# Mutating a minibinder against a Bacillaceae sugar phosphate isomerase

Target sugar phosphate isomerase: MTLGISSYSLQQEMNEGRMSILDVMEWVKLQEAGHIEIVPLNFDLLETPELIEAINEKSQQLDLPLSNYAIGSDLLQTGVELSNEIERIKAHVDIAHQLGLKTMRFDVGFLPPREATIVRFNELLPNIVSACQEIADYAEKYDITVSIENHGYFIQQSDRLITIITKVNRDNFKLTLDVGNFLCVDESPLYAVKKCLPYASMIHLKDFYYRKTKHPLNQGFFSTINNNQLRGAVTGHGDIPLPTIISMIKDSGYDGNLSIEFEGIEPCLMATDIAFKLMTSYYE

Starting binder: GKTPAEKEQEEEDELVKKAMKEYQKEQGEKYVKKVSEEDFGAIVQHFARQQGVDLADLADVLSNPEKNPKLAKMFFKGLNEYIRRYVKLMEAK

The two are predicted to dock like this:
Amino acid sequence: MTLGISSYSLQQEMNEGRMSILDVMEWVKLQEAGHIEIVPLNFDLLETPELIEAINEKSQQLDLPLSNYAIGSDLLQTGVELSNEIERIKAHVDIAHQLGLKTMRFDVGFLPPREATIVRFNELLPNIVSACQEIADYAEKYDITVSIENHGYFIQQSDRLITIITKVNRDNFKLTLDVGNFLCVDESPLYAVKKCLPYASMIHLKDFYYRKTKHPLNQGFFSTINNNQLRGAVTGHGDIPLPTIISMIKDSGYDGNLSIEFEGIEPCLMATDIAFKLMTSYYE
Amino acid sequence: GKTPAEKEQEEEDELVKKAMKEYQKEQGEKYVKKVSEEDFGAIVQHFARQQGVDLADLADVLSNPEKNPKLAKMFFKGLNEYIRRYVKLMEAK
């Protein structure tokens, strides 16, 4: 098991133009993180192939391994639009290969809470499974494991994830398991993580403040599917029982990567530094 | 007078409304009228989370595109593409 940092944790700095992805890699190395996960939110490696080479060069210069490549996608489309999205995801699998990676994450899709129903899941499931099979089969030529993540309300509850993974039925199709994101659907993190761990190819260490109140709270909070309130926390400061979850991950035999994934309102450099040090103390 | 929490809730409600108005201005009325205010709020919040921004920051980017034209263009494009796909999915029912 190797603890590192997702570039998502520093997205505030990149959005504000204060740091490039290469600057983020330098900062992550200064924290002595074991790896960096690349999440291209304000740049697109399909459009800037020279940046792929720059990222690889920086990784070698810093002796900082790349661990995962995580893109947004939306398979909740039909017809030619779905085919185009599948082809776009395959092009990103090619990029994961060029980055020297053996894992990549994409998304099934988001739906608003009112539409994220079991009825809608059953209706869309065959197309979701077929699309995921096609992407996994394409990635197999590179020996790349692809994955989906528990987020977006619709594909977030543990049983929906396991249903997709088992129906896809490919050795190289797995889960990017975010230990905090089950709270977005009001699911117990401990039970859900235990159930999903056998399918994990990548783990995100994320934390939240969770408040069982139907009244909106202050800035930074958002609603769960049952209208409870969540706000991203410095990892280790929130309500996710991270020491217990890390022990559970160790006991499972998981030997892959873990990323700190900070999504709070605190300044991200401070928050990620604190989170990495605290998780390191739990990890050891 | 209002409590501090009530004042802050009114500010967040206004940010969602501001983002909806700026999206409507950019895209016209075609898609906005097909999405409830509640669902639009959830979409905007999810989009903010996906992009690693707070809701207030997203609303500011959408309202003041000259401050960061590249980020504003990215947010408008992403939000428009999602709303169009979402409406098509709902109409297919």

All structures and binding outcomes here are computer predictions, not measurements.

## Glutamine 45 to tryptophan, glycine 52 to histidine

In the starting binder, our first baseline, Gln45 rests on target Phe222, while Gly52 sits in a loop grazing target Tyr8 and Gln12.

In the predictions, this pair appears to compromise binding. Trp45 keeps the Phe222 contact, and His52 adds hydrogen bonds to target Tyr8, Gln12 and Gly264. However, binder Ile43 leaves target Pro112, so fitting the larger side chains may disturb packing elsewhere.

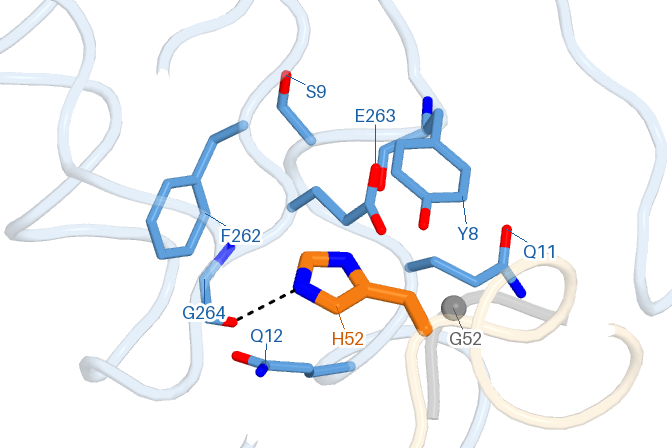
Glycine 52 to histidine near target Tyr8, Gln12 and Gly264, with the old residue gray, the new orange and the target blue. Each close-up shows one of several predicted models, with close polar atoms joined by dashes; the description keeps to bonds found in a majority of the models.

## Aspartate 54 to asparagine, leucine 71 to tyrosine

Binder Asp54 skims target Ile265, and Leu71 leans on target Asn15.

With these mutations, the complex is predicted to be about as stable as before, so the baseline stays. Asn54 hydrogen-bonds to the Ile265 backbone, and Tyr71 to Asn15. These bonds may merely replace ones made with water.

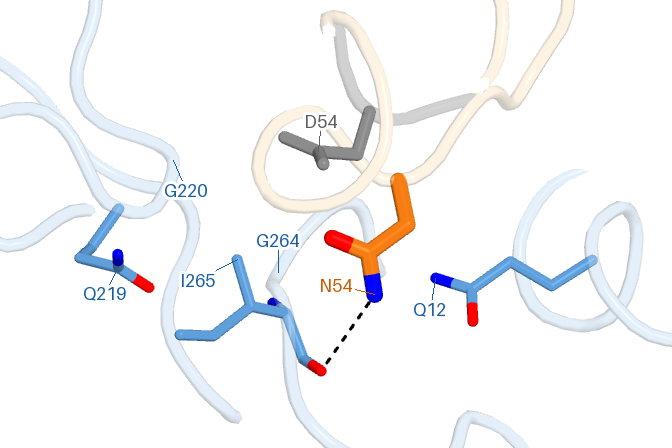
Aspartate 54 to asparagine near target Gln12 and Ile265.

## Aspartate 39 to proline, alanine 42 to valine, tyrosine 82 to phenylalanine

Binder Asp39 forms a salt bridge with target Arg114, and Ala42 brushes target Pro112. Binder Tyr82 lies against target Phe110 and hydrogen-bonds to its backbone.

If tested, this design should come out far behind the baseline. Pro39 and Phe82 hold no lasting contacts, and Val42 stays marginal. Losing a charge and a hydroxyl could each hurt, as could proline's constraint on the helix.

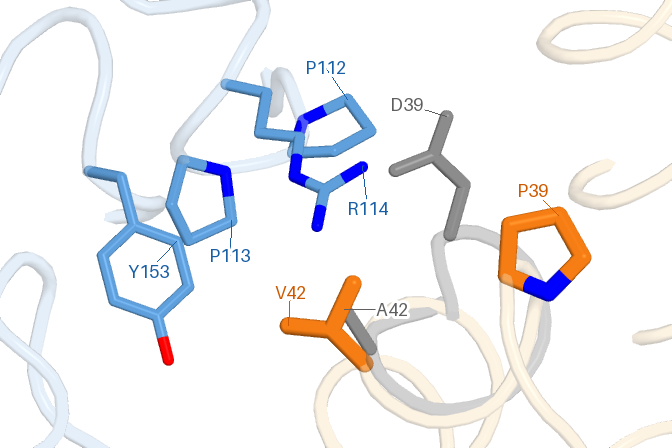
Alanine 42 to valine and aspartate 39 to proline near target Pro112 and Arg114.

## Leucine 71 to tyrosine, leucine 89 to isoleucine, lysine 93 to glutamate

Binder Leu71 meets target Asn15, and Leu89 grazes target Leu76 and Leu111. Binder Lys93 touches target Arg120 and pairs with target Glu123.

These mutations render the binder far less potent in the model. Tyr71 still meets Asn15 and Ile89 settles against both leucines, but Glu93 loses the salt bridge. The charge reversal is a plausible cause, though it is not isolated.

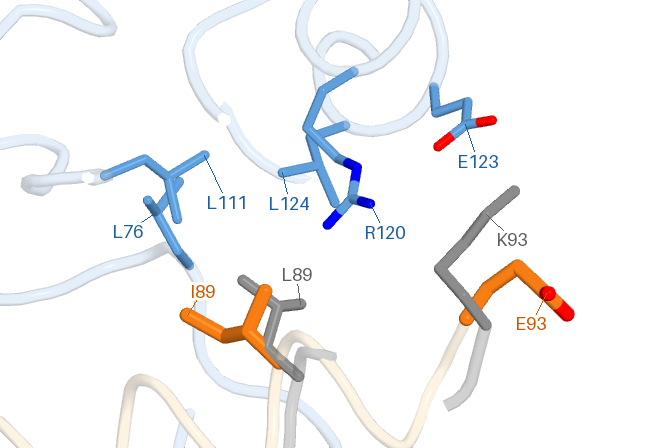
Leucine 89 to isoleucine and lysine 93 to glutamate near target Leu76, Leu111 and Arg120.

## Isoleucine 43 to methionine, arginine 85 to lysine, leucine 89 to alanine

Binder Ile43 covers target Phe110 and Pro112, Arg85 forms a salt bridge with target Asp74, and Leu89 borders several target leucines.

Computationally, the trio appears to compromise binding severely. Met43 keeps only Phe110, Lys85 loses Asp74, and Ala89 hardly reaches the target. Binder Tyr82 also loses its hydrogen bond. Preserving charge or oiliness is probably not enough where shape matters.

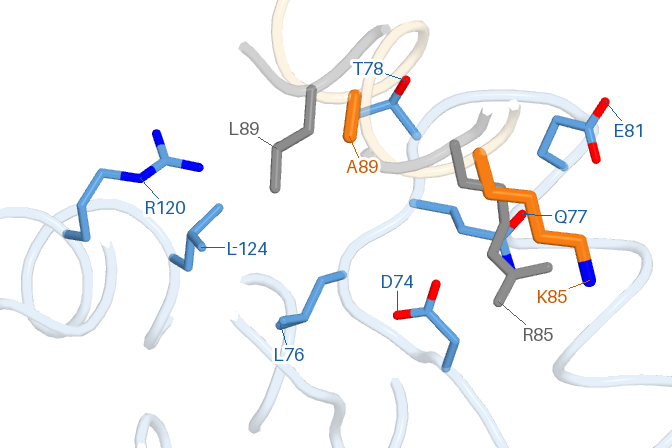
Arginine 85 to lysine and leucine 89 to alanine near target Asp74, Leu76 and Gln77.

## Arginine 85 to histidine, lysine 88 to arginine, methionine 90 to arginine

Binder Arg85 and Lys88 pair with target Asp74 and Glu81 respectively, while Met90, on the same helix, rests on target Glu115.

Given these mutations, the complex is expected to be less stable. Arg88 keeps its salt bridge, but Arg90 retreats, and His85 trades Asp74 for a hydrogen bond to target Gln77. Shorter and mostly uncharged, histidine is likely a poor partner for that aspartate.

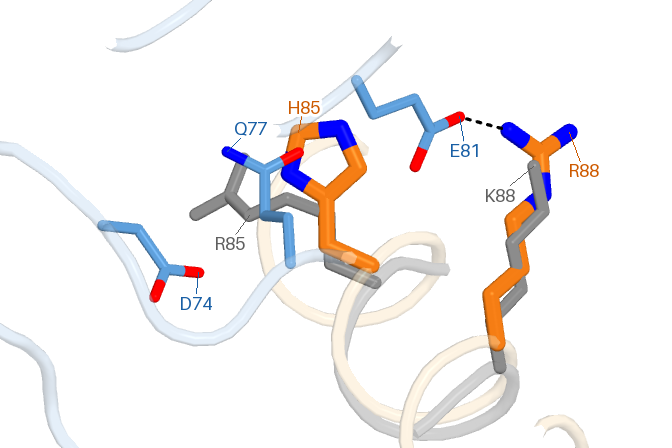
Arginine 85 to histidine and lysine 88 to arginine near target Asp74, Gln77 and Glu81.

## Glutamate 8 to glutamine, methionine 20 to lysine, aspartate 57 to glutamine

Glu8, in the binder's first helix, touches target Asn218. Binder Met20 and Asp57 have no consistent target partner.

In a test, this design should finish ahead of the baseline, and all three mutations carry forward. Gln8 only brushes the target here, while binder Gln51 gains hydrogen bonds to target Asn15 and Asn42. Reduced negative charge might help, but no single mutation can take credit.

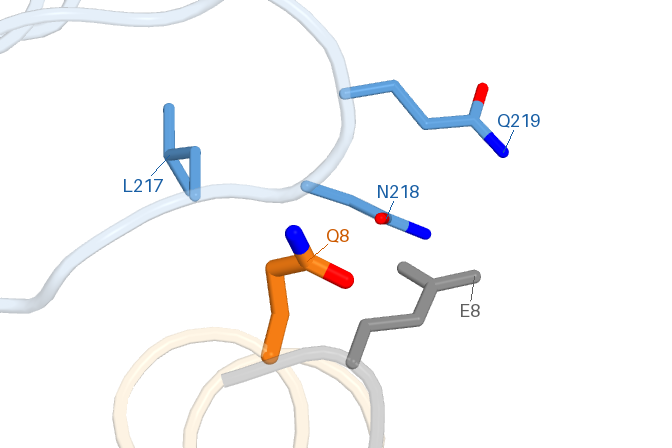
Glutamate 8 to glutamine near target Leu217, Asn218 and Gln219.

## Tyrosine 82 to arginine, tyrosine 86 to tryptophan, leucine 89 to isoleucine

Binder Tyr82 holds target Phe110, and Tyr86 spans target Leu111, Pro112 and Glu115. Binder Leu89 skirts the target's leucines.

According to the model, this combination appears to weaken binding. Trp86 keeps the same partners and Ile89 remains peripheral, but Arg82 disengages. Losing tyrosine's grip on the Phe110 loop is a likely reason.

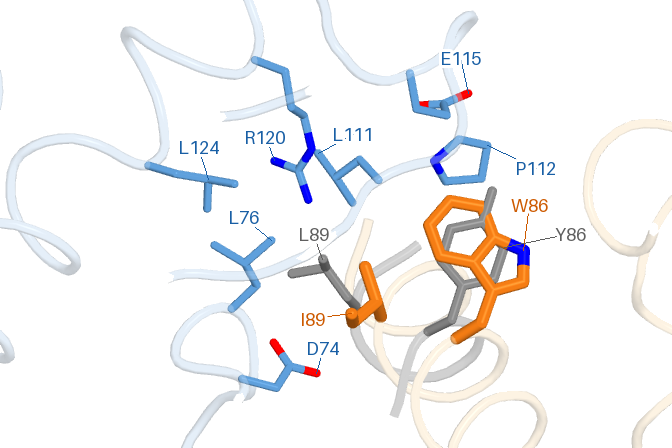
Tyrosine 86 to tryptophan and leucine 89 to isoleucine near target Leu111, Pro112 and Glu115.

## Aspartate 39 to glutamate, leucine 89 to tyrosine

Binder Asp39 touches target Pro112 and pairs with target Arg114, while Leu89 just reaches target Leu111.

Assuming both mutations, the modelled complex is about as stable as before, and neither is kept. Tyr89 hydrogen-bonds to target Glu115 and Arg120, but the longer Glu39 loses the salt bridge, and binder Gln51 loses its new bonds. Gains and losses may cancel.

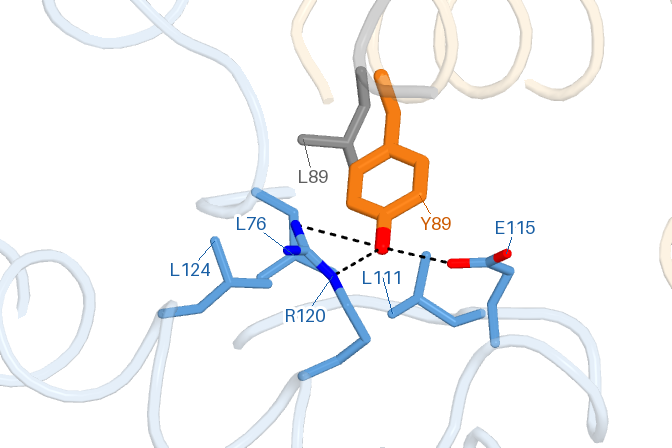
Leucine 89 to tyrosine near target Leu111, Glu115 and Arg120.

## Glutamine 27 to phenylalanine, glutamate 37 to lysine

Gln27 and Glu37 sit on binder helices, neither in sustained contact with the target.

If tested, this design should beat the baseline, so both mutations are kept. Neither new residue engages the target, and binder Gln51 loses its bond to target Asn42. The contacts do not explain the gain.

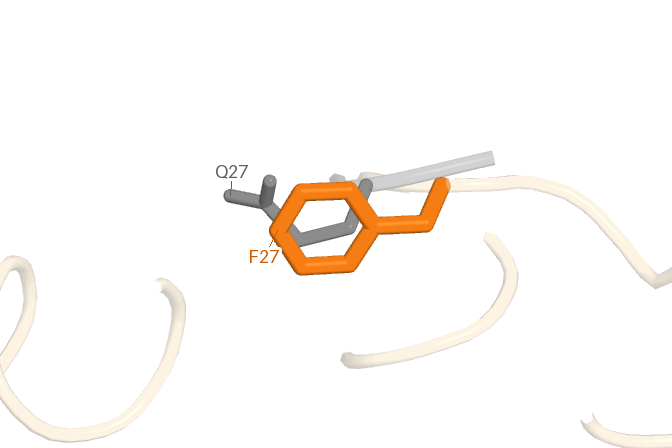
Glutamine 27 to phenylalanine, with no target residue close enough to draw.

## Arginine 49 to glutamine, leucine 89 to methionine

Binder Arg49 contacts target Tyr8 and Phe222 and forms a salt bridge with target Glu263. Binder Leu89 still grazes target Leu111.

The pair leaves the binder with lower predicted potency. Met89 nestles against Leu111, and Gln49 keeps all three partners but only hydrogen-bonds to Glu263. Arginine's charge seems useful, even with the positive target Lys206 nearby.

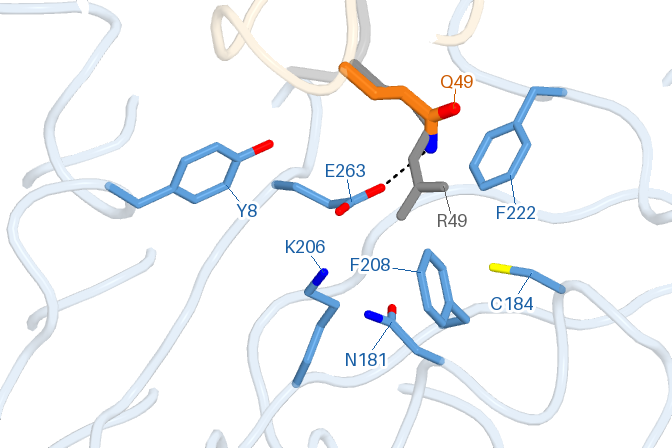
Arginine 49 to glutamine near target Tyr8, Phe222 and Glu263.

## Glutamine 45 to tryptophan, asparagine 68 to threonine, lysine 93 to aspartate

Binder Gln45 meets target Phe222, and Asn68 hydrogen-bonds to the backbone of target Asn15. In this baseline, binder Lys93 pairs with target Glu115.

In the calculations, these mutations appear to impair binding. Asp93 finds a salt bridge with target Arg120 but approaches the negative target Glu123. Trp45 loses Phe222 and Thr68 loses the hydrogen bond, so any of the three could contribute.

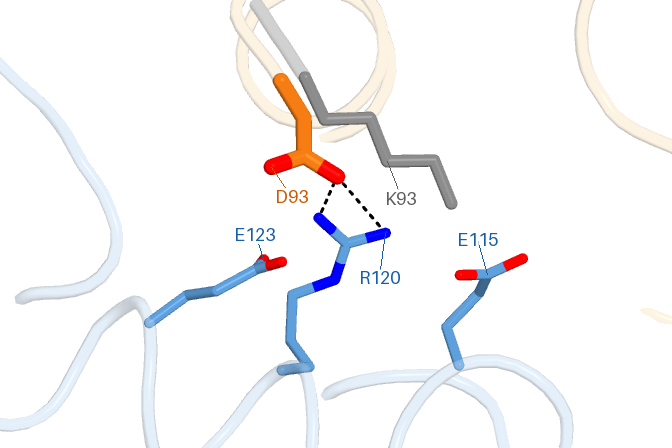
Lysine 93 to aspartate near target Glu115, Arg120 and Glu123.

## Alanine 42 to aspartate, tyrosine 82 to methionine

Binder Ala42 now sits against target Pro112, and Tyr82 holds target Phe110.

Once the binder acquires this pair, the complex is predicted to be less stable. Asp42 gains a salt bridge with target Arg114. Met82 still touches Phe110 but cannot donate the hydrogen bond, again suggesting that tyrosine's hydroxyl matters.

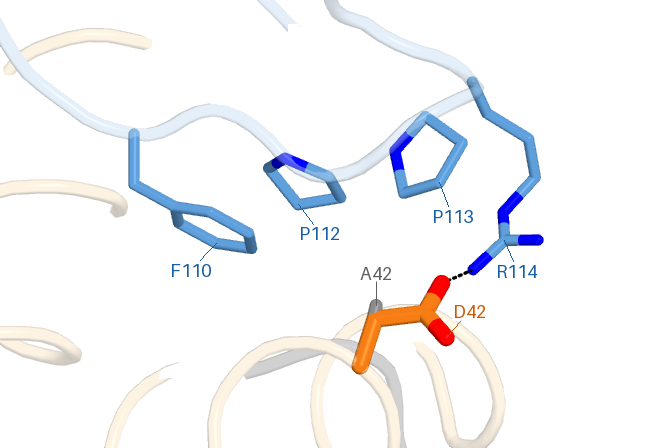
Alanine 42 to aspartate near target Pro112, Pro113 and Arg114.

## Alanine 42 to leucine, glutamine 51 to arginine, asparagine 68 to threonine

Binder Ala42 touches target Pro112, while Gln51 and Asn68 both hydrogen-bond to target Asn15.

These mutations are expected to make the binder less potent. Leu42 and Thr68 make only glancing contact, and Arg51 exchanges one Asn15 bond for a bond to the backbone of target Leu41. A thinner network around Asn15 may be responsible.

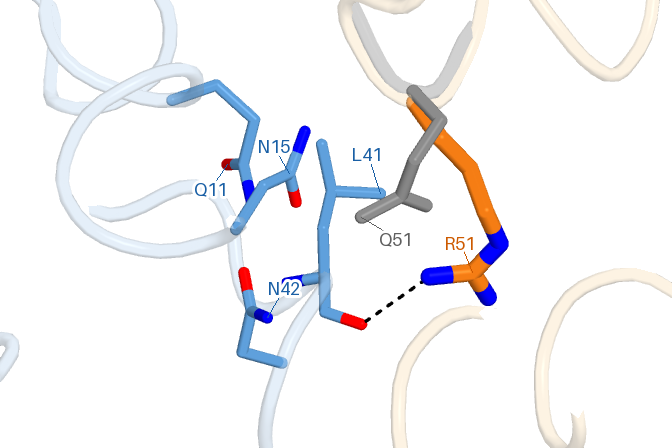
Glutamine 51 to arginine near target Asn15, Leu41 and Asn42.

## Alanine 5 to glutamine, glutamine 9 to valine, methionine 90 to tyrosine

Binder Ala5, Gln9 and Met90 rest on target His215, Pro216 and Glu115 respectively.

Put to the test, this design should come out roughly level with the baseline, which stays. Gln5 lets go, Val9 shifts to target Gln219, and Tyr90 keeps Glu115. These contacts seem to tolerate some rearrangement.

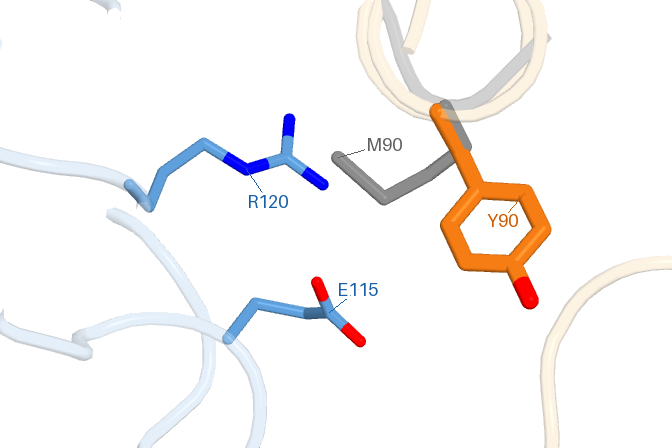
Methionine 90 to tyrosine near target Glu115 and Arg120.

## What this target wants from a binder

The best design combines glutamate 8 to glutamine, methionine 20 to lysine, glutamine 27 to phenylalanine, glutamate 37 to lysine and aspartate 57 to glutamine. It is predicted to bind far better than the start, with a confidently modelled interface.

Final binder: GKTPAEKQQEEEDELVKKAKKEYQKEFGEKYVKKVSKEDFGAIVQHFARQQGVDLAQLADVLSNPEKNPKLAKMFFKGLNEYIRRYVKLMEAK

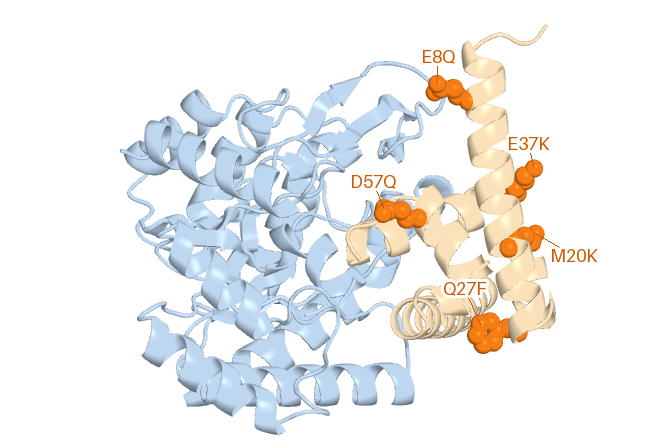
The final complex, with the target pale blue, the binder pale orange and mutated side chains as orange spheres.

Of the five new residues, only Gln8 contacts the target, at Leu217 and Asn218. Both accepted designs make the binder's charge more positive, which may complement an acidic target.

The predictions favor preserving the original interface. At the target's Phe110 and Pro112, that means a branched hydrophobic residue at binder position 43, an aromatic at 86, and tyrosine's ring and hydroxyl at 82. They favor salt bridges from binder Asp39, Arg49 and Arg85 to target Arg114, Glu263 and Asp74 respectively, and amides at binder positions 51 and 68 for target Asn15.

Since mutations come in groups, the cautions are tentative: avoid tryptophan at binder position 45, larger residues at 42, acids at 93, and new contacts that cost established salt bridges or hydrogen bonds.